# Substitutions in a minibinder for an SRPBCC family protein

The target is a bacterial SRPBCC family protein.

Target sequence: MTTFATSREFPAPVENVFAAFSEPARLARWWGPAGFTNTFKICEFKPGGRWSFAMHGPDGRSYPNESVFAEIAAPHRIVVQHVSEPQFRLTITLAPTAVGTVVNWSQEFASAETARAVEHIVVPANEQNLDRLMAEVLAASPSARRAD

Starting binder: MRGLEELDYEEFIDLVIAIALGSNPTPEERADVRRHAEVMWRFHIESLRRRNRPAQDDYSSVLYGALMSGRAREYLRDFAAELLARQ

The predicted pose of the binder on its target:
Amino acid sequence: MTTFATSREFPAPVENVFAAFSEPARLARWWGPAGFTNTFKICEFKPGGRWSFAMHGPDGRSYPNESVFAEIAAPHRIVVQHVSEPQFRLTITLAPTAVGTVVNWSQEFASAETARAVEHIVVPANEQNLDRLMAEVLAASPSARRAD
Amino acid sequence: MRGLEELDYEEFIDLVIAIALGSNPTPEERADVRRHAEVMWRFHIESLRRRNRPAQDDYSSVLYGALMSGRAREYLRDFAAELLARQ
């Protein structure tokens, strides 16, 4: 097994979910597991674009990250290639459903040995990352911005 | 989901080595990182014995951050040194 996949249904249209990726200020707010924040140096959100940023952990440390947006097919597909070791390719697809959007999140590592070794870290992190995407999408909803 | 507290010694060491070195480490590289991983293991086990804190939360953030960086080996070495300094 080299791939960890999960999916989540969002009560929002595909274009609203996609905007949480395509707007760098929003992407910076939700990217990463619980407690992480981000500072983007470069975020060229286009096919082959560079993504160079620092993730700031709840531990107080900063971790540089270099990735490439290997594919972007708006508004349905984003593929991120993590450039440093261990290399992985993250494929995110957005498809309409009767009630909103299903997001598929598929993270593929270069080897089964690496994937198995890091499973206990990356699998929970992927779920938390989707929790944060959900919160970001819902916070931007016109309904969520009323009456409070 | 399965957290760090479910890992035995060799699984924990393998996790740290995988994050620091990726695939195909030389025996020298593996031995070097193993020294740091053993420090982390000792403090991880001590943390579990305290019963009031899941070890996963403290170490998961550092391991995740190191995994995402191009300098995981450096970060893990520095973290091991920091743990020793707390003694």
């Amino acid at each position: 097994m080299t791939t960890f996949a999960t999916s989540r249904e969002f009560p929002a249209p595909v274009e609203n979910v996609f905007a949480a990726f395509s707007e760098p200020a929003r992407l910076a707010r939700w990217w990463g597991p619980a407690g992480f924040t981000n500072t983007f140096k470069i975020c060229e959100f286009k096919p082959g674009g560079r993504w160079s940023f620092a993730m700031h952990g709840p531990d107080g440390r900063s971790y540089p990250n270099e990735s490439v947006f290997a594919e972007i097919a708006a508004p349905h597909r984003i593929v991120v290639q993590h450039v440093s070791e261990p290399q992985f390719r993250l494929t995110i697809t957005l498809a309409p459903t009767a009630v909103g959007t299903v997001v598929n999140w598929s993270q593929e590592f270069a080897s089964a040995e690496t994937a198995r070794a890091v499973e206990h870290i990356v699998v929970p992190a992927n779920e938390q990352n989707l929790d944060r995407l959900m919160a970001e999408v819902l916070a931007a909803s016109p309904s969520a911005r009323r009456a409070d | 989901m399965r957290g760090l507290e479910e890992l035995d010694y060799e699984e924990f060491i393998d996790l740290v080595i995988a994050i620091a070195l990726g695939s195909n480490p030389t025996p020298e590289e593996r031995a070097d990182v193993r020294r740091h991983a053993e420090v982390m293991w000792r403090f991880h086990i001590e943390s579990l014995r305290r019963r009031n804190r899941p070890a996963q939360d403290d170490y998961s953030s550092v391991l995740y951050g190191a995994l995402m960086s191009g300098r995981a080996r450096e970060y893990l070495r520095d973290f091991a040194a920091e743990l020793l300094a707390r003694q």

All structures and effects on binding here are a prediction model's estimates, not measurements.

## Step 1

Problem: Binder E6 grazes target H120, and binder L15 rests on target V118 and I121. What's the verdict on E6→D with L15→Q?

Solution: Unfavourable, with weaker predicted binding, so the starting design remains the parent. D6 has no steady contact, and Q15 shifts to target A117, hydrogen-bonding to its backbone. Lost hydrophobic packing is a plausible cause, though neither substitution is isolated.

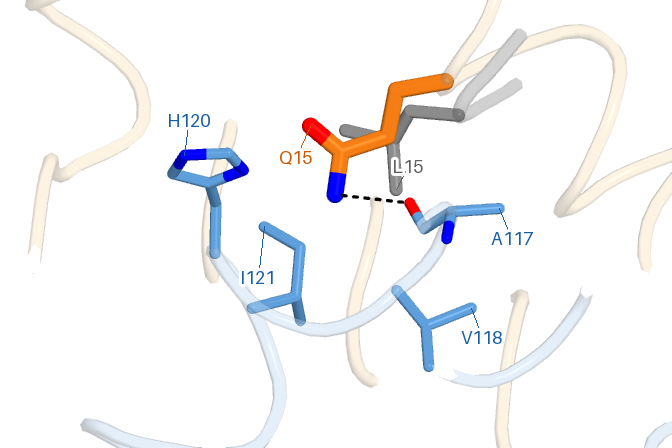
L15→Q, with the old side chain gray, the new one orange, and target A117, V118, H120 and I121 blue. These views use one predicted model apiece and draw its polar contacts as dashes; only those that persist from model to model count as bonds in the text.

## Step 2

Problem: Binder L15 meets target V118 and I121. Binder S69 and Y75 lie against target Y63 and P64, with hydrogen bonds to S84 and S62 respectively. What do L15→Y, S69→F and Y75→L do to the interaction?

Solution: They loosen it greatly in the prediction, and the parent stays. No reliable pose emerges, so contacts cannot single out a cause.

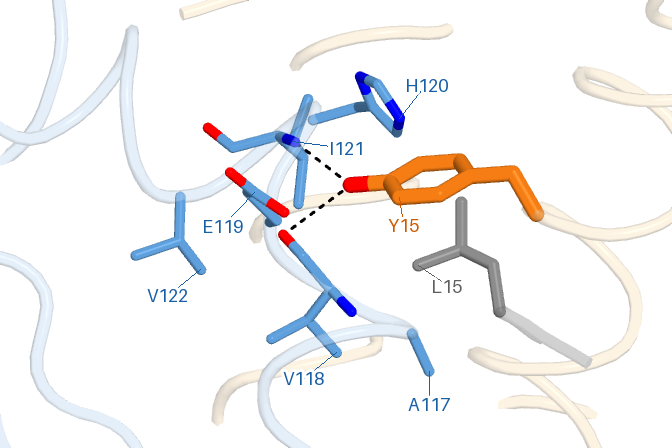
L15→Y beside target A117 through V122.

## Step 3

Problem: Binder M68 touches target M55 and F88, with backbone hydrogen bonds to N65 and H82. How would you characterise the impact of M68→F on the bound state?

Solution: Its modelled stability is about the same, and the parent stays. F68 keeps the bond to target H82 and contacts H82, P86, F88, F109 and V122. This new packing may offset losing M55 and N65.

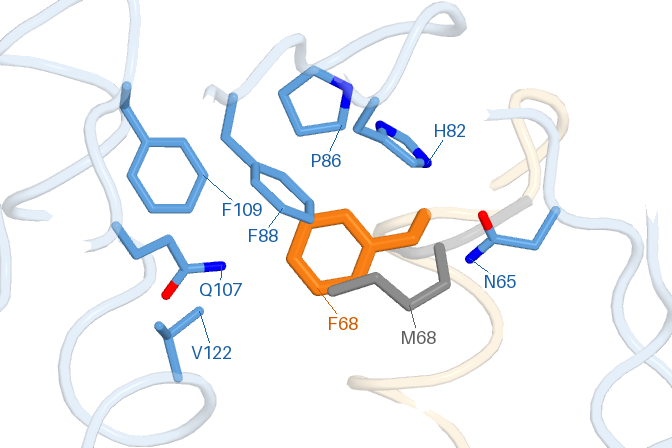
M68→F among target H82, P86, F88, F109 and V122.

## Step 4

Problem: Binder D58, in helix 3, has no steady target contact. What's the verdict on D58→E?

Solution: Favourable: predicted binding improves, and E58 is carried forward. It brushes target D59, while binder S61 gains a hydrogen bond to that residue. With the charge unchanged, the extra length may act indirectly, but the contacts leave the cause uncertain.

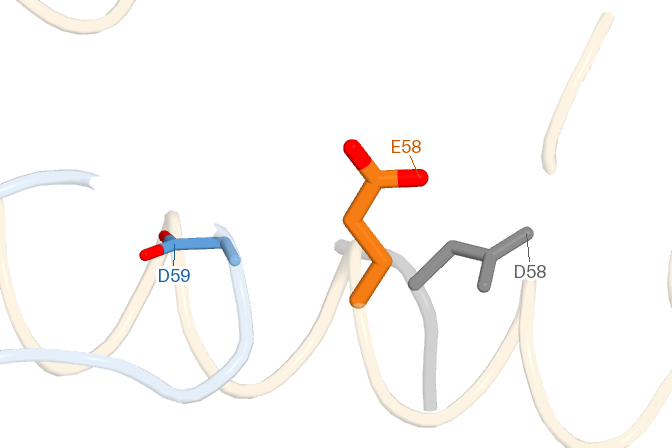
D58→E near target D59.

## Step 5

Problem: Binder M68 touches target M55 and F88 and has a backbone hydrogen bond to H82. Binder Y75 rests on target Y63 and bonds to the S62 backbone. What do M68→Q and Y75→D do to the interaction?

Solution: They are predicted to tighten it, and both join the parent. Each keeps its packing; Q68 adds a backbone bond to target N65, while D75 gives up S62. Binder S23, S69 and G70 gain hydrogen bonds to target T114, S84 and P64 respectively, though binder S61 leaves target F36. The wider polar network may explain the pair's gain.

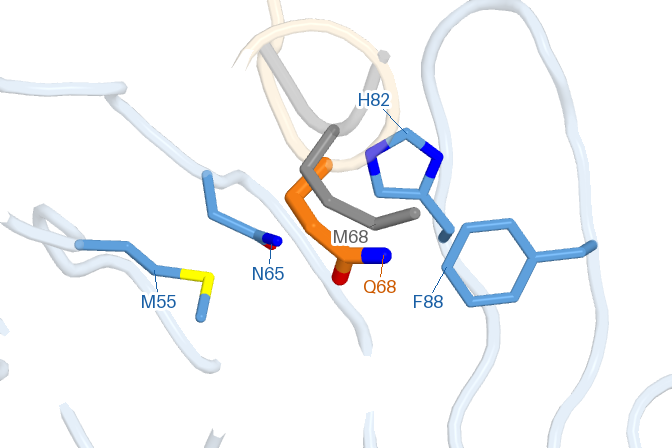
M68→Q with target M55, N65, H82 and F88.

## Step 6

Problem: Binder L7 touches target H120, and binder L15 touches target V118 and I121. Binder S61 lies against target P58 and hydrogen-bonds to D59. How do L7→H, L15→Y and S61→Y affect the bound state?

Solution: The modelled state is strongly destabilised, and the parent stays. There is no dependable pose to interpret. L15→Y also appears in step 2, making it suspect without proving it responsible.

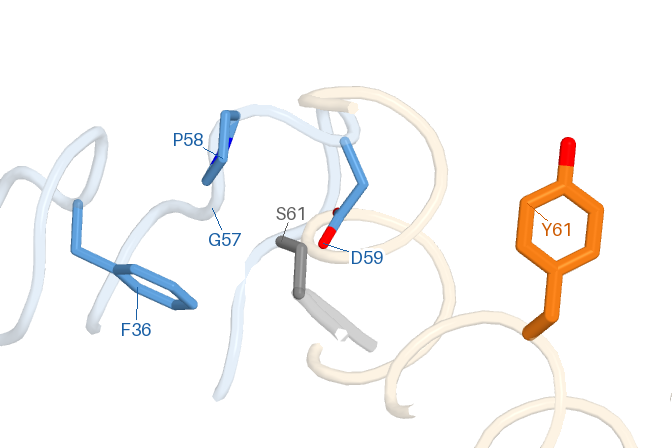
S61→Y laid onto the parent's pose, near target F36, P58 and D59.

## Step 7

Problem: Binder D14 grazes target A117, binder G65 grazes target F36 and Y63, and binder D75 rests on that same tyrosine. What's the verdict on D14→I, G65→Y and D75→F?

Solution: Very unfavourable, with much weaker predicted binding; none is kept. I14 and F75 retain their partners. Y65 reaches target F36, M55 and Y63 and bonds to the backbones of H56, G57 and R61. However, binder S61 loses target P58 and D59, and binder E58 nears the like-charged D59. The bulky tyrosine may displace helix 3, costing more than its contacts repay.

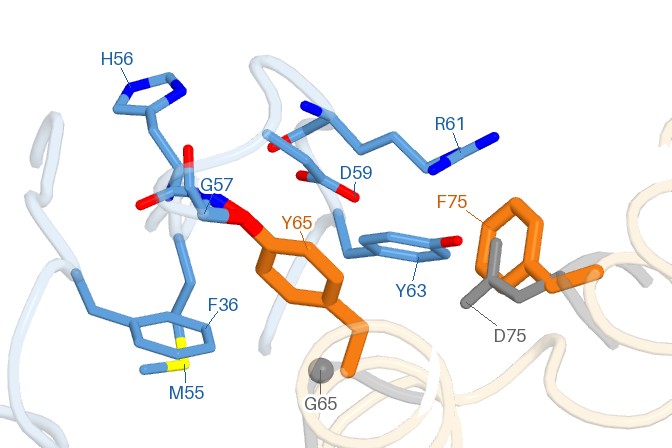
G65→Y and D75→F with target F36, M55, H56, G57, R61 and Y63.

## Step 8

Problem: Binder S23 hydrogen-bonds to target S111 and T114. Binder Q68 touches target M55 and F88, with backbone bonds to N65 and H82. What do S23→G and Q68→M do to the interaction?

Solution: Nothing notable; the predicted interaction holds, and the parent stays. G23 only skims target E85 and T114. M68 keeps the packing and the N65 bond, while binder L67 takes over bonding to target H82. Both original side chains appear replaceable here.

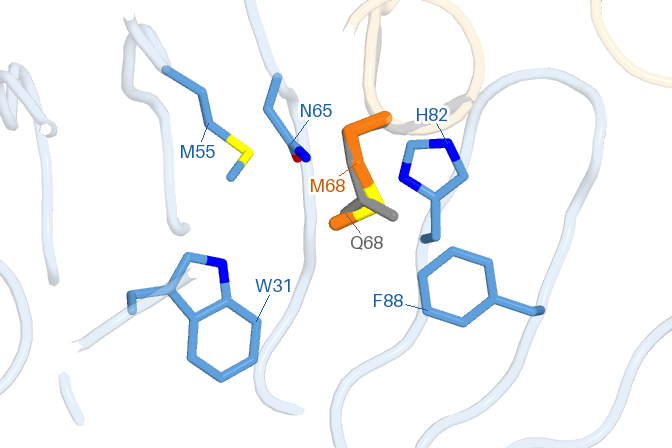
Q68→M among target W31, M55, N65, H82 and F88.

## Step 9

Problem: Binder L4 leans on target I121. Binder S69 touches target Y63 and has a backbone hydrogen bond to S84. How would you characterise the impact of L4→M and S69→I?

Solution: The computed bound state is greatly destabilised, and both are dropped. No trustworthy pose results. Branched isoleucine may crowd the loop at 69, as phenylalanine might in step 2, but neither is tested alone.

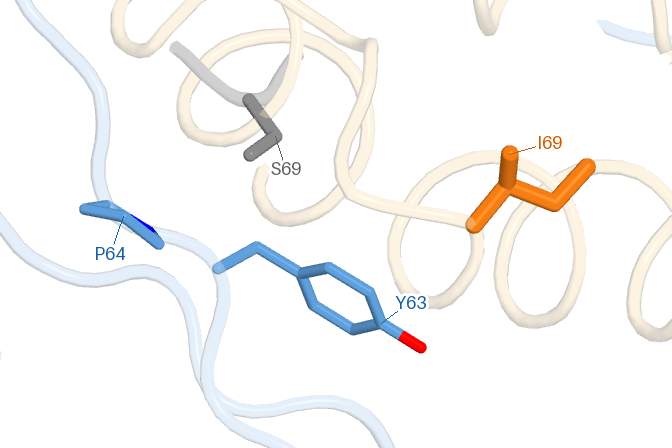
S69→I laid onto the parent's pose, beside target Y63 and P64.

## Step 10

Problem: Binder A18 lightly touches target P86, T114, A117 and V118, while binder L67 sits against target V118 and V122. What's the verdict on A18→D with L67→N?

Solution: Unfavourable, with far weaker predicted binding, so the parent stays. The binder cannot be placed with confidence. Burying charged or polar groups against this largely hydrophobic patch probably strips them of water without supplying new partners.

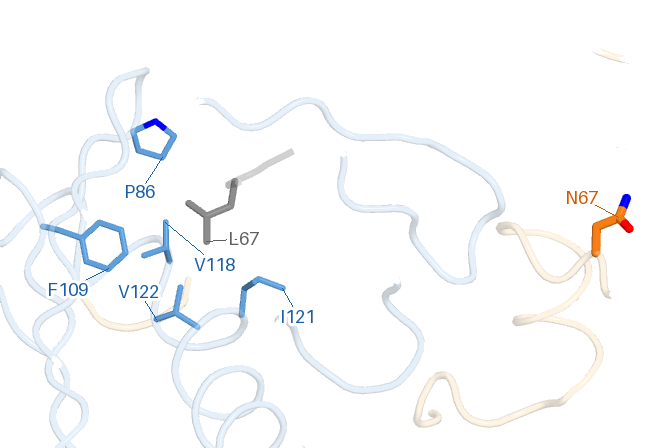
L67→N laid onto the parent's pose, among target P86, F109, V118, I121 and V122.

## Step 11

Problem: Binder G70, in a loop, shares a backbone-to-backbone hydrogen bond with target P64. What does G70→T do to the interaction?

Solution: It is predicted to loosen it sharply, and the parent stays. No reliable pose shows why. Threonine allows fewer backbone shapes than glycine, which may matter in this particular parent.

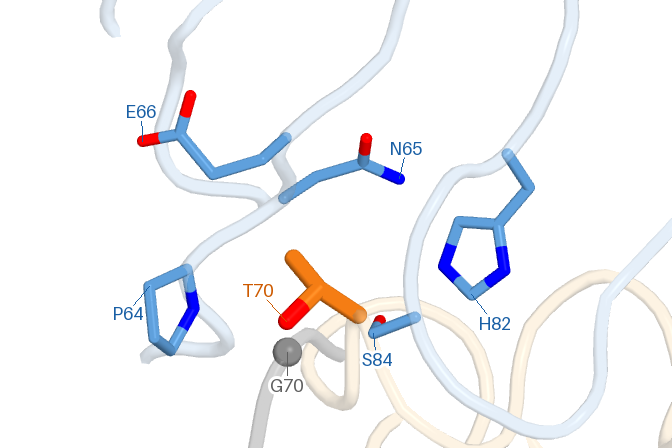
G70→T laid onto the parent's pose, near target P64, N65 and E66.

## Step 12

Problem: Binder R2 touches and hydrogen-bonds to target H120. Binder Y64 nestles among target P33, F36, I121 and A125, and binder R86 lies near the like-charged target R61. How do R2→W, Y64→H and R86→A affect the bound state?

Solution: It is severely destabilised in the model, and none is kept. The pose is too uncertain to read. Smaller, more polar histidine may fill the tyrosine's hydrophobic site poorly, though the other substitutions could contribute.

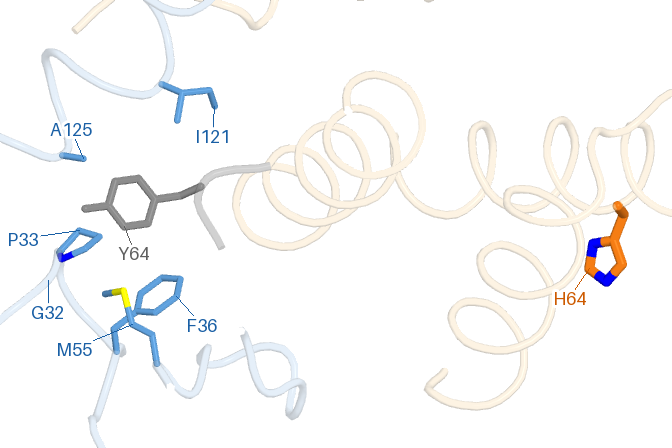
Y64→H laid onto the parent's pose, among target P33, F36, I121 and A125.

## Step 13

Problem: Binder S61 contacts target P58 and D59, hydrogen-bonding to the latter. What's the verdict on S61→N?

Solution: Neutral. Predicted binding is essentially unchanged, and the parent stays. N61 rests on target F36 and P58, while it and binder V62 lose target D59. The backbone bond to target H82 passes from binder Q68 to L67. New packing may compensate for the missing D59 bond.

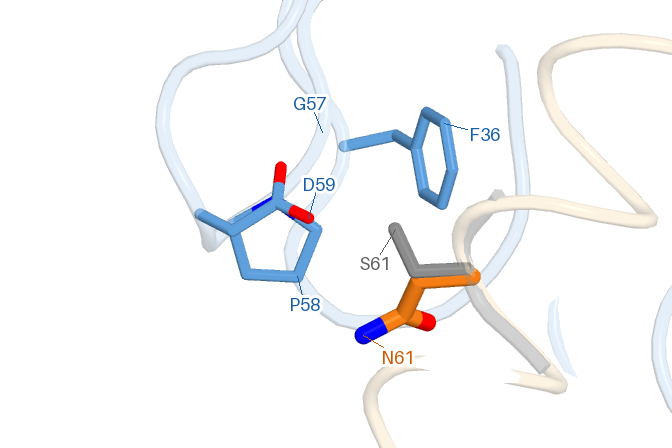
S61→N with target F36, G57, P58 and D59.

## Step 14

Problem: Binder Q68 meets target M55 and F88, with backbone bonds to N65 and H82. Binder E82 forms a salt bridge with target R61. What do Q68→E and E82→P do to the interaction?

Solution: They loosen the predicted interaction drastically, and the parent stays. With no dependable pose, two explanations remain plausible. Glutamate puts charge where uncharged residues are tolerated, and proline removes the salt bridge and may distort helix 4.

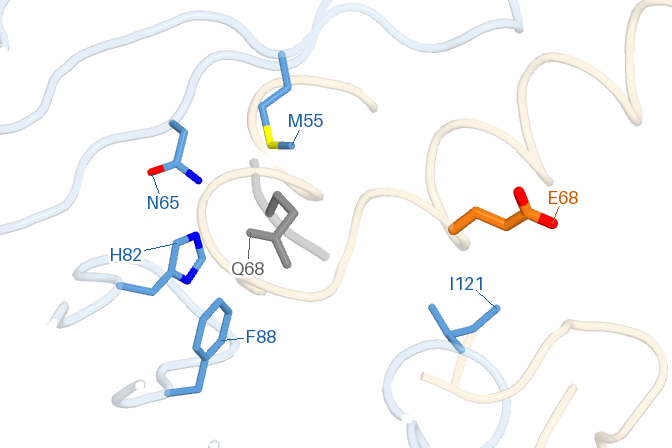
Q68→E laid onto the parent's pose, near target M55, N65, H82 and F88.

## Step 15

Problem: Binder L21 grazes target E85, binder E58 now forms a salt bridge with target R61, and binder L67 touches target V118 and V122. How would you characterise the impact of L21→Y, E58→R and L67→M?

Solution: Modelled stability is about the same, and the parent stays. Y21 still grazes target E85, while R58 touches target D59 and nears the positive R61. M67 adds target P86 and I121, as binder L63 and Y64 lose I121. Gains and losses may cancel.

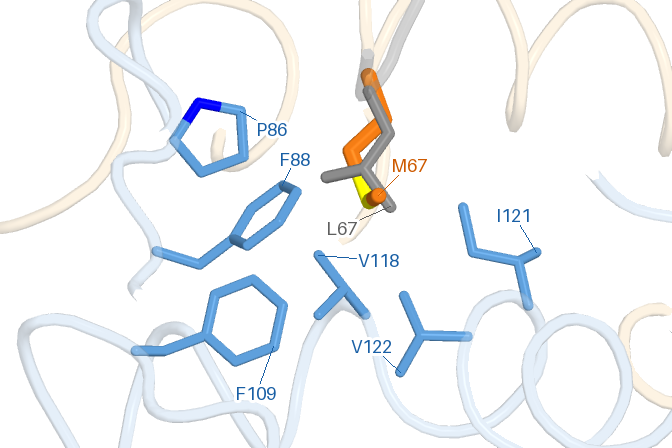
L67→M among target P86, F88, V118, I121 and V122.

## Step 16

Problem: Binder M1 has no steady contact, binder R2 touches and hydrogen-bonds to target H120, and binder G70 pairs backbones with target P64. What's the verdict on M1→H, R2→H and G70→T?

Solution: Favourable: predicted binding improves, and all three are kept. H1 brushes target H120. H2 hydrogen-bonds to target E119 and also contacts H120, V123 and P124. T70 keeps the backbone bond and lies against target P64, N65 and E66. Since G70→T alone fares badly in step 11, its effect appears to depend on the histidines, perhaps through firmer anchoring of the binder's N-terminus.

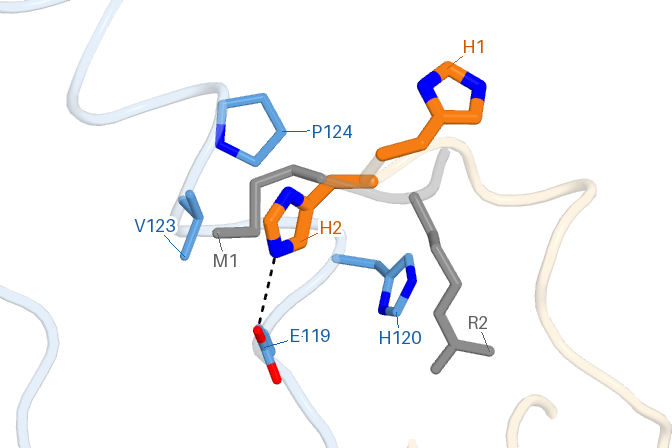
R2→H and M1→H with target E119, H120, V123 and P124.

## What this target wants

The best design comes from step 16 and is predicted to bind far better than the start. It carries M1→H, R2→H, D58→E, M68→Q, G70→T and Y75→D.

Final binder: HHGLEELDYEEFIDLVIAIALGSNPTPEERADVRRHAEVMWRFHIESLRRRNRPAQDEYSSVLYGALQSTRAREDLRDFAAELLARQ

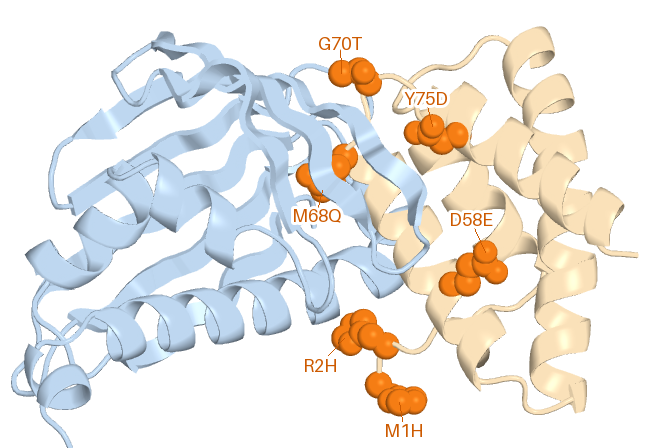
The final complex, with the target pale blue, the binder pale orange, and side chains that differ from the start as orange spheres.

The predictions favour hydrophobic cover for target V118, I121 and V122, supplied by binder L4, L15, L63 and L67, with binder Y64 reaching target P33 and F36. Methionine also appears acceptable at binder position 67. Position 68 suits an uncharged side chain that reaches target F88: glutamine, methionine or phenylalanine.

Around this core, they favour polar binder residues: glutamate over aspartate at 58, serine or asparagine at 61, serine at 69, D75 alongside Q68, and E82 opposite target R61. T70 is favoured only together with H1 and H2.

They disfavour polar replacements at binder positions 15 and 67, histidine at 64, negative charge at 18 or 68, bulk at 65 or 69, and proline in helix 4. Each of these cautions rests on combined substitutions, so individual blame remains an inference.